# A minibinder against an actinomycete class 2 adenylate cyclase

The binder covers a largely acidic surface on a class 2 adenylate cyclase from Actinomycetes. A short helix with its neighbouring loops and strands forms one side of the site, and a helix near the target's C terminus forms the other. The 63-residue minibinder meets this surface mainly with its second and third helices.

Target sequence: MRIEAELKARLRDPDLVRETLDHQATSATSIYRDTYYDCSDGSLTAIGRELRVRTVTSNEGRRVLLTHKSPMVDEASHSKPEDETEVADAEAIDTILRSLGYNPYISFEKHCVNWQFRARGRAMLATMVTVPELDGTFLEIETIVDSLDQLPAALEAVRLQMYDLGITEDDLSTMDYTEAVTEHRDHHQATSS

Starting binder sequence: QNFPPEVQRLYDRYKRRAGDPAFKARIRELRDKQRRGELTPEEIMEYAGALAVQRERLFRGQQ

Predicted structure:
Amino acid sequence: MRIEAELKARLRDPDLVRETLDHQATSATSIYRDTYYDCSDGSLTAIGRELRVRTVTSNEGRRVLLTHKSPMVDEASHSKPEDETEVADAEAIDTILRSLGYNPYISFEKHCVNWQFRARGRAMLATMVTVPELDGTFLEIETIVDSLDQLPAALEAVRLQMYDLGITEDDLSTMDYTEAVTEHRDHHQATSS
Amino acid sequence: QNFPPEVQRLYDRYKRRAGDPAFKARIRELRDKQRRGELTPEEIMEYAGALAVQRERLFRGQQ
């Protein structure tokens, strides 16, 4: 089982956090284009599953990732088991999914800066995220565990790492990007005429 | 669309009220229950029908 032990925070001072991370690791900048797929009846989402194709574009080229996330195993962190693999052809995977009855239902971009580093005996990935359609800058820090019994210690290590960056408990967020984008677009549809 | 009968009834009900604040609030409530693993089988069908309506209305232009 591969579980991302991850926390997310809304940043009060993104520039300071970026500066701090830049002193401890090399950054990588990329744009994610995320497309989420489901059956027309919402059956994956209704049982807490996610199916996503992500195109990652950077100065090193383009990668396409297929991801399935299983139902949440920790409500506080929103940690989910996931299975992910690289695919060679975005159009082919889109055709395969549509042929199986899974159609895209939301797509949006994330503008990302990543840092990979080791801390507290763990490999960690920090990702600073903006979504053009949303307000705010967010930071995600994650480490990978193999089982549920490892998750509490891993989440605590991530929490302490957030604190070292000057992030407080009140800054921690359970915001879900797909939900936030949905609400943003729904608001604009309701106010347009 | 070829939904199970119970999902179809819920879809039809929600389709008539798609812009209603109460519908949006109910979807959020069902989502929160799903995250806690607290949906009943009936609520799973309700959430599926509501999601189908929401997605038809909001995301048809994404494809």

All structures and binding effects here come from computation, not measurement. Each mutant is made from the best design so far and compared with it, and every substitution is in the binder.

## The binder's tail and helix 2

Mutant 1 changes glutamine 63 to arginine at the binder's C terminus, where Gln63 only grazes target Asn103 and Pro104. The predicted verdict is unchanged binding. Arg63 finds no lasting partner, probably because the tail lies at the edge of the site, and the substitution is dropped.

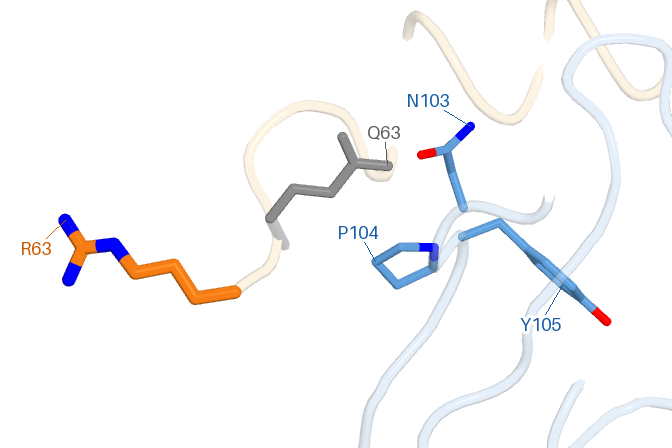
Glutamine 63 to arginine, with the old side chain in gray, the new one in orange, and target Asn103, Pro104 and Tyr105 in blue. Only one of the repeated predictions is pictured each time, with dashes for its possible hydrogen bonds; a bond that most other predictions lack is treated as absent in the text.

Mutant 2 changes lysine 24 to arginine in helix 2, where Lys24 rests against target Asp186 in a salt bridge. The computed outcome is no change in affinity. Arg24 keeps both interactions, suggesting that either positive side chain serves, although binder Leu58 loses touch with target Gln189. Lys24 stays.

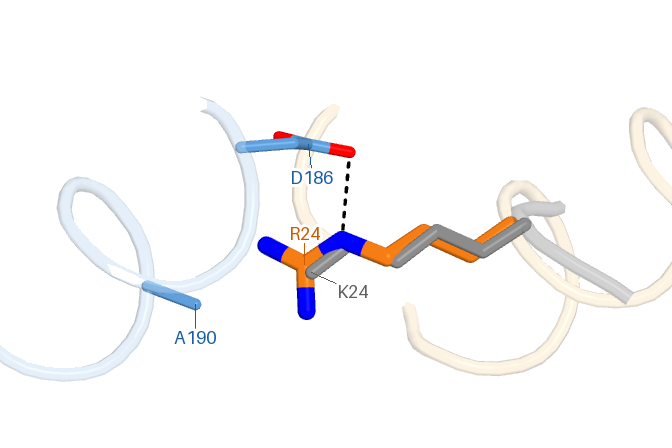
Lysine 24 to arginine, with target Asp186 and Ala190.

## The binding face of helices 2 and 3

Mutant 3 changes arginine 35 to lysine in helix 2, and alanine 48 to arginine and arginine 57 to tyrosine in helix 3. Arg35 lies against target Met72 and His78 and pairs with Glu179. Ala48 skims target Asp41, Gly42 and Ala46, while Arg57 pairs with target Asp186 and hydrogen-bonds to Gln189.

This variant is expected to bind about as well as the starting design, which is retained. The binder sits differently: Lys35 bonds to target Thr174 and Glu183, Arg48 meets target Ala46, Ile47 and Gly48, and Tyr57 has no stable contact. Gains and losses may cancel.

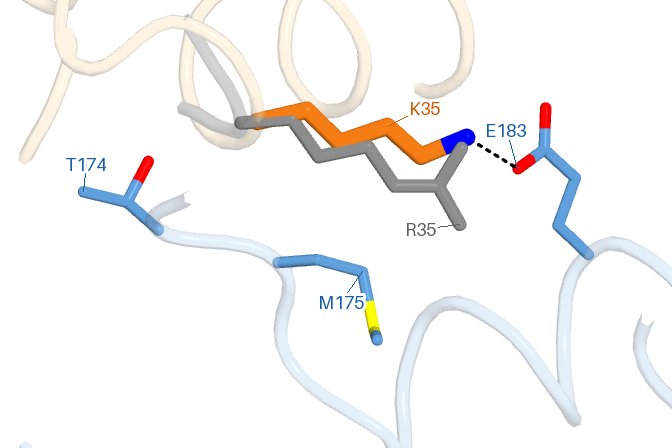
Arginine 35 to lysine, with the old binder laid onto the new pose beside target Thr174, Met175 and Glu183.

Mutant 4 changes alanine 48 to arginine, phenylalanine 59 to glycine and arginine 60 to lysine, all in helix 3. Ala48 hardly reaches the target, Phe59 leans on target Tyr105 and Ile106, and Arg60 brushes target Gln189.

The substitutions leave a far stronger predicted binder, and all three carry forward. Arg48 lies along target Asp41, Ser43 and Ala46 and forms a salt bridge with Asp41. Gly59 and Lys60 make no persistent contact, and binder Lys24, Arg35 and Leu58 each lose some packing. The new charge pair is a plausible cause, but its effect is not isolated.

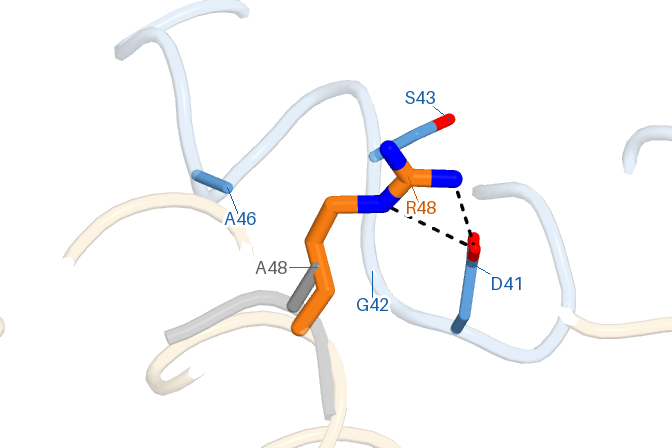
Alanine 48 to arginine, with target Asp41, Gly42, Ser43 and Ala46.

Mutant 5 changes leucine 51 to histidine in helix 3, where Leu51 sits against target Gly42 and Thr45. The modelled verdict is greatly reduced binding, so Leu51 stays. The mutant cannot be placed reliably on the target. A rigid, polar ring probably fits poorly where leucine packs closely.

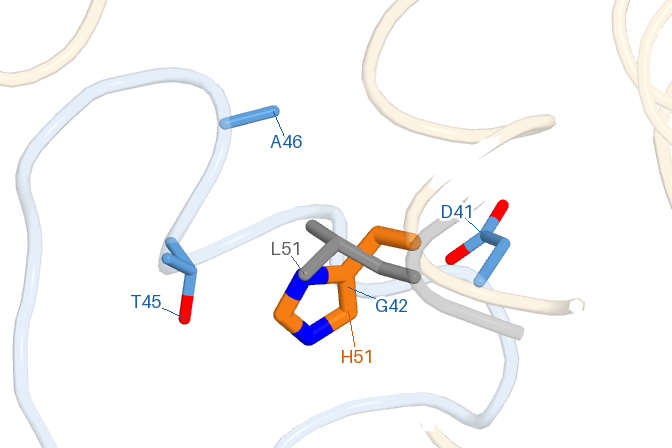
Leucine 51 to histidine, with target Asp41, Gly42, Thr45 and Ala46.

Mutant 6 changes glutamine 54 to leucine, one turn along helix 3, where Gln54 just reaches target Thr182. The prediction is no change in affinity. Leu54 makes equally faint contact, so its hydrophobic surface seems to go unused. Gln54 stays.

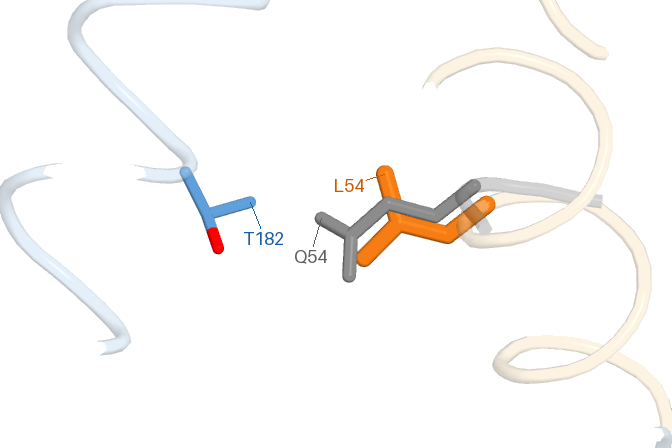
Glutamine 54 to leucine, with target Thr182.

Mutant 7 changes arginine 35 to lysine, arginine 48 to alanine and arginine 55 to histidine. These arginines pair with target Glu179, Asp41 and Asp38, respectively. Arg55, in helix 3, also hydrogen-bonds to target Thr45 and rests on Tyr105.

The variant is expected to bind far less tightly than the best design so far and is dropped. Lys35 keeps its salt bridge, Ala48 barely reaches the surface, and His55 only packs against target Asp38 and Tyr105. Binder Lys24 also loses its salt bridge. Removing two positive charges opposite neighbouring aspartates is the likely cost.

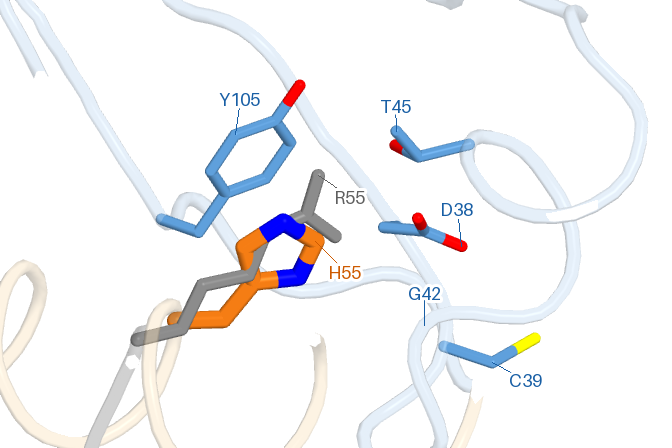
Arginine 55 to histidine, with target Asp38, Thr45 and Tyr105.

Mutant 8 changes glutamine 34 to tyrosine, tyrosine 47 to methionine and arginine 55 to glutamate. Gln34 in helix 2 touches target Gly48, Tyr47 in helix 3 covers target Thr45 and Ala46, and Arg55 engages target Asp38, Thr45 and Tyr105.

These substitutions leave a much weaker predicted binder, and none is kept. No dependable bound arrangement emerges. Repulsion between Glu55 and target Asp38 is plausible, though the other two changes may contribute.

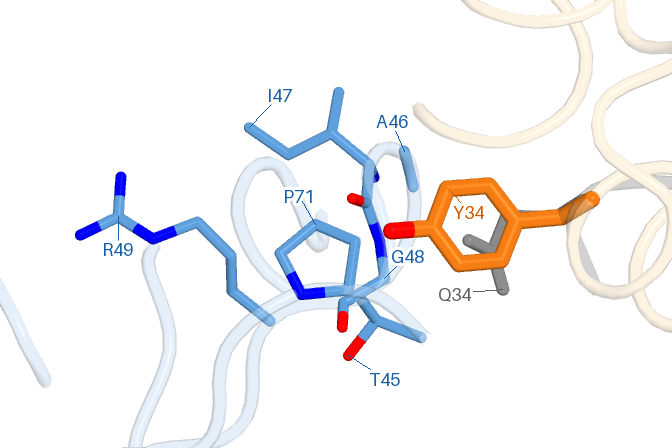
Glutamine 34 to tyrosine, with the variant laid onto the earlier pose near target Ile47, Gly48, Arg49 and Pro71.

Mutant 9 changes arginine 35 to lysine alone. In the best design so far, Arg35 makes just its salt bridge to target Glu179. The predicted verdict is improved binding, and Lys35 carries forward. It keeps the bridge and adds packing against target Met72 and His78, perhaps because its smaller charged tip fits better beside that loop.

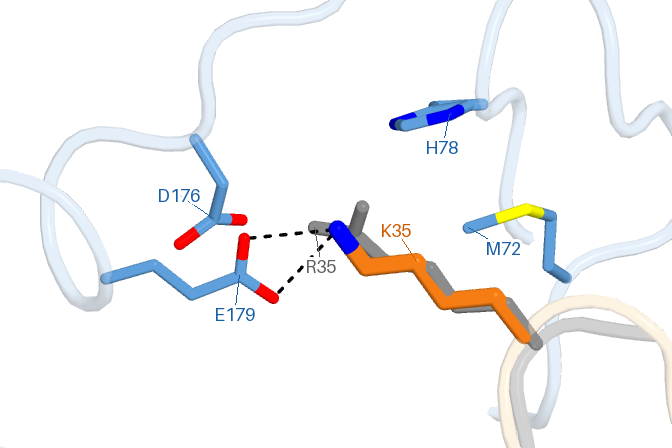
Arginine 35 to lysine, with target Met72, His78, Asp176 and Glu179.

## The rim of the interface

Mutant 10 changes phenylalanine 3 to leucine, alanine 52 to asparagine and glutamine 63 to tryptophan. Phe3, in the N-terminal loop, covers target Ser40 and Asp41. Ala52 in helix 3 also touches Asp41, and Gln63 grazes target Arg98.

The computed outcome is a large loss of affinity, and the set is dropped. Leu3 reaches only target Asp41, Asn52 hydrogen-bonds to the backbone of target Ser40, and Trp63 lies on target Tyr105. Binder Arg57 loses its salt bridge. A poorer fit around the target's Ser40 loop may matter, but no single substitution can be blamed.

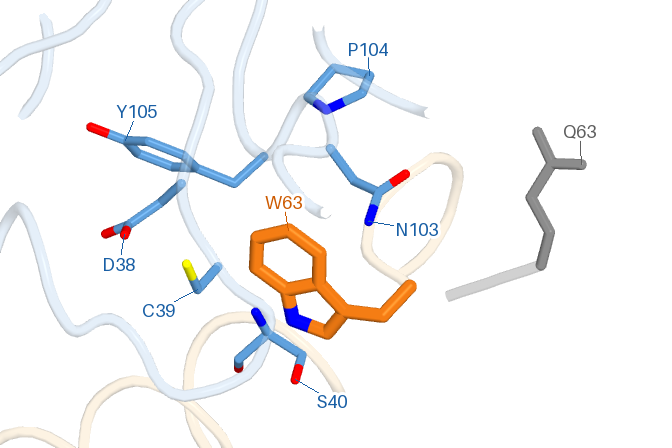
Glutamine 63 to tryptophan, with the old binder laid onto the new pose near target Asp38, Ser40, Pro104 and Tyr105.

Mutant 11 changes lysine 60 to arginine, restoring the starting residue where Lys60 has no regular partner. The variant is expected to bind as well as the best design so far, so Lys60 stays. Arg60 is similarly unengaged, suggesting that this position contributes little to mutant 4.

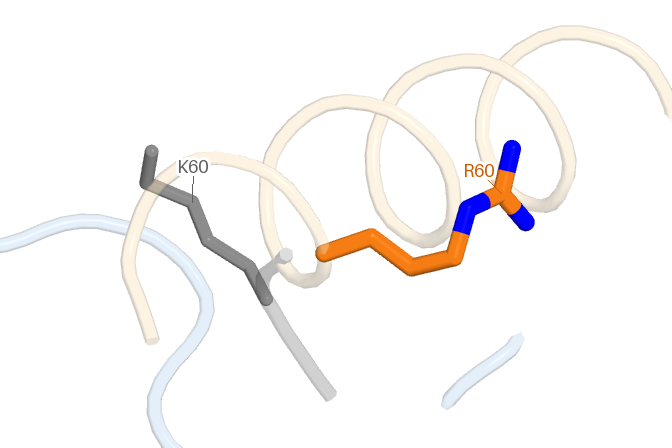
Lysine 60 to arginine, with the old binder laid onto the new pose and no target residue close enough to draw.

Mutant 12 changes lysine 24 to arginine in the current background, where Lys24 pairs with target Asp186. This leaves an equally good predicted binder, and Lys24 stays. Arg24 touches Asp186 without a salt bridge, so that bridge may add little.

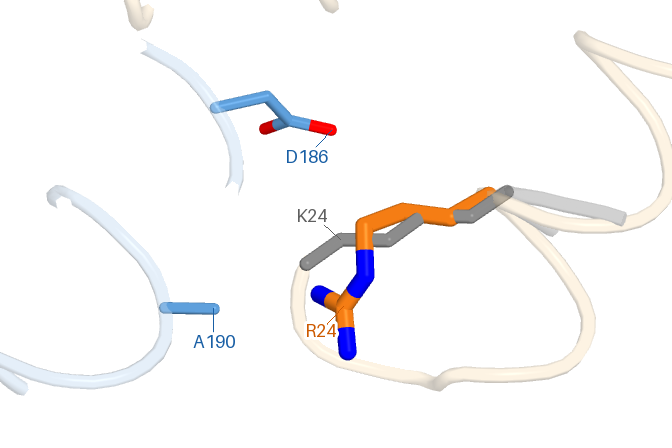
Lysine 24 to arginine, beside target Asp186 and Ala190.

## The target's helices and adjoining loop

Mutant 13 changes tyrosine 47 to methionine alone, where Tyr47 rests on target Ala46. The modelled verdict is reduced binding, and Tyr47 stays. Met47 touches target Thr45 and Ala46, but binder Lys35 and Arg36 lose contact with target His78 and Glu75, respectively. The aromatic ring may help hold helix 2 in position.

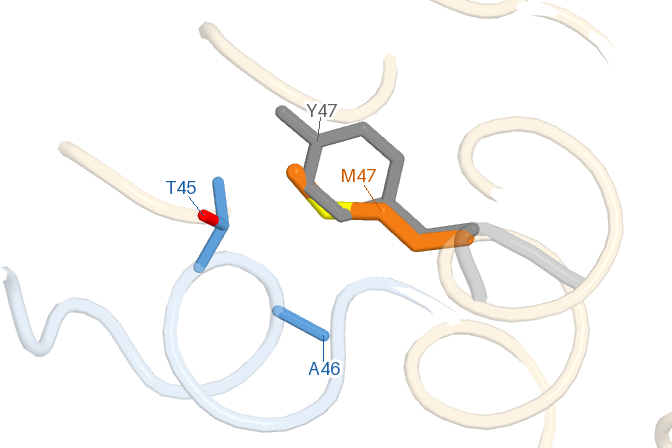
Tyrosine 47 to methionine, with target Thr45 and Ala46.

Mutant 14 changes arginine 31 to aspartate in helix 2, where Arg31 forms salt bridges with target Glu179 and Glu183. The prediction is a large loss of affinity, so Arg31 stays. The mutant has no convincing placement, probably because a carboxylate facing two glutamates turns attraction into repulsion.

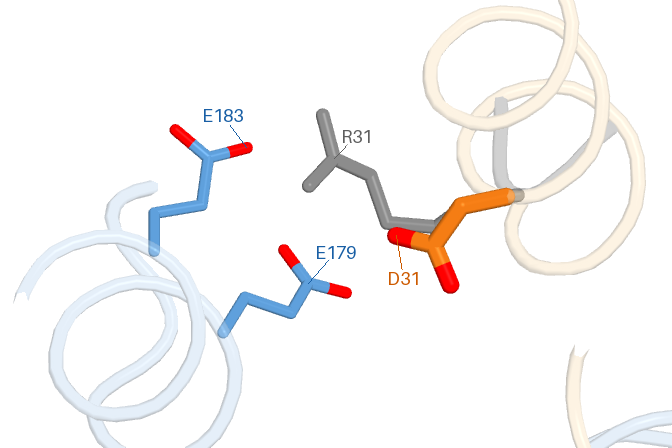
Arginine 31 to aspartate, with the variant laid onto the earlier pose beside target Glu179 and Glu183.

Mutant 15 changes arginine 57 to tyrosine alone, where Arg57 pairs with target Asp186. The variant is expected to bind more tightly than the best design so far, and it carries forward. Tyr57 packs against target Gln189 and makes a backbone hydrogen bond with it, while binder Ala52 loses contact with target Asp41. Ring packing may outweigh the lost salt bridge, though apparently only in this pose, since Tyr57 finds no partner in mutant 3.

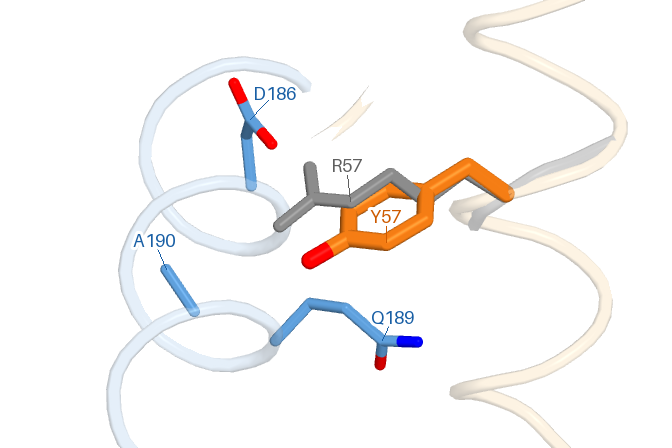
Arginine 57 to tyrosine, with target Asp186, Gln189 and Ala190.

Mutant 16 changes glutamine 1 to serine, phenylalanine 3 to glutamine and arginine 55 to phenylalanine. Gln1 hydrogen-bonds to target Ser40, Phe3 covers target Ser40 and Asp41, and Arg55 engages target Asp38, Thr45 and Tyr105.

The substitutions leave a far weaker predicted binder and are dropped. Ser1 and Gln3 largely let go of the target, and Phe55 lies against target Asp38, Gly42 and Tyr105 without arginine's polar bonds. Elsewhere, binder Arg31, Gln34 and Leu58 gain contacts while Lys24 and Tyr57 lose some. Both the loosened N terminus and the missing charge probably contribute.

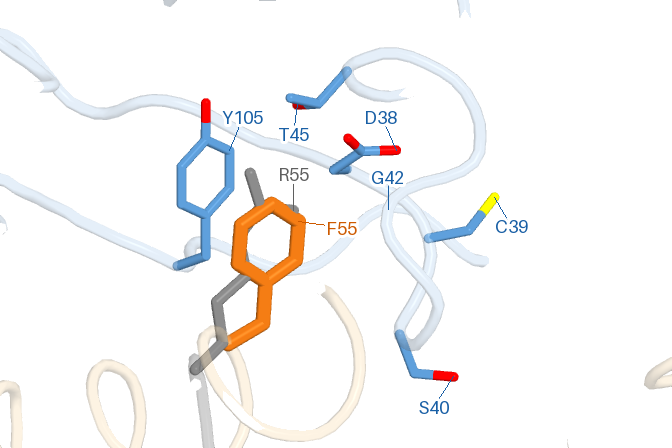
Arginine 55 to phenylalanine, with target Asp38, Gly42, Thr45 and Tyr105.

## The whole interface

The best design overall is mutant 15, which has a confidently modelled interface and is predicted to bind far better than the start. It carries arginine 35 to lysine, alanine 48 to arginine, arginine 57 to tyrosine, phenylalanine 59 to glycine and arginine 60 to lysine.

Final binder sequence: QNFPPEVQRLYDRYKRRAGDPAFKARIRELRDKQKRGELTPEEIMEYRGALAVQREYLGKGQQ

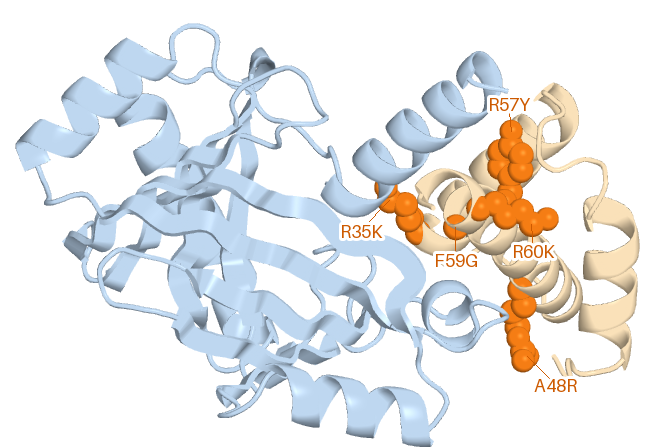
The final complex, with the target in pale blue, the binder in pale orange and the side chains that differ from the start as orange spheres.

The predictions favor positive side chains opposite two acidic patches. Binder Arg31 and Lys35 face target Glu179 and Glu183, with lysine preferred over arginine at 35. Binder Arg48 and Arg55 face target Asp41 and Asp38, although support for them, as for Phe3 on the target's Ser40 loop, comes only from combined substitutions.

Alongside these charges, the predictions favor close packing: aliphatic Leu51 and aromatic Tyr47 around target Thr45, and Tyr57 against target Gln189. Binder positions 24, 54, 60 and 63 tolerate the single substitutions tried. The changes to avoid are an acid at 31, histidine at 51, methionine at 47, and combinations that remove Arg48, Arg55 or Phe3.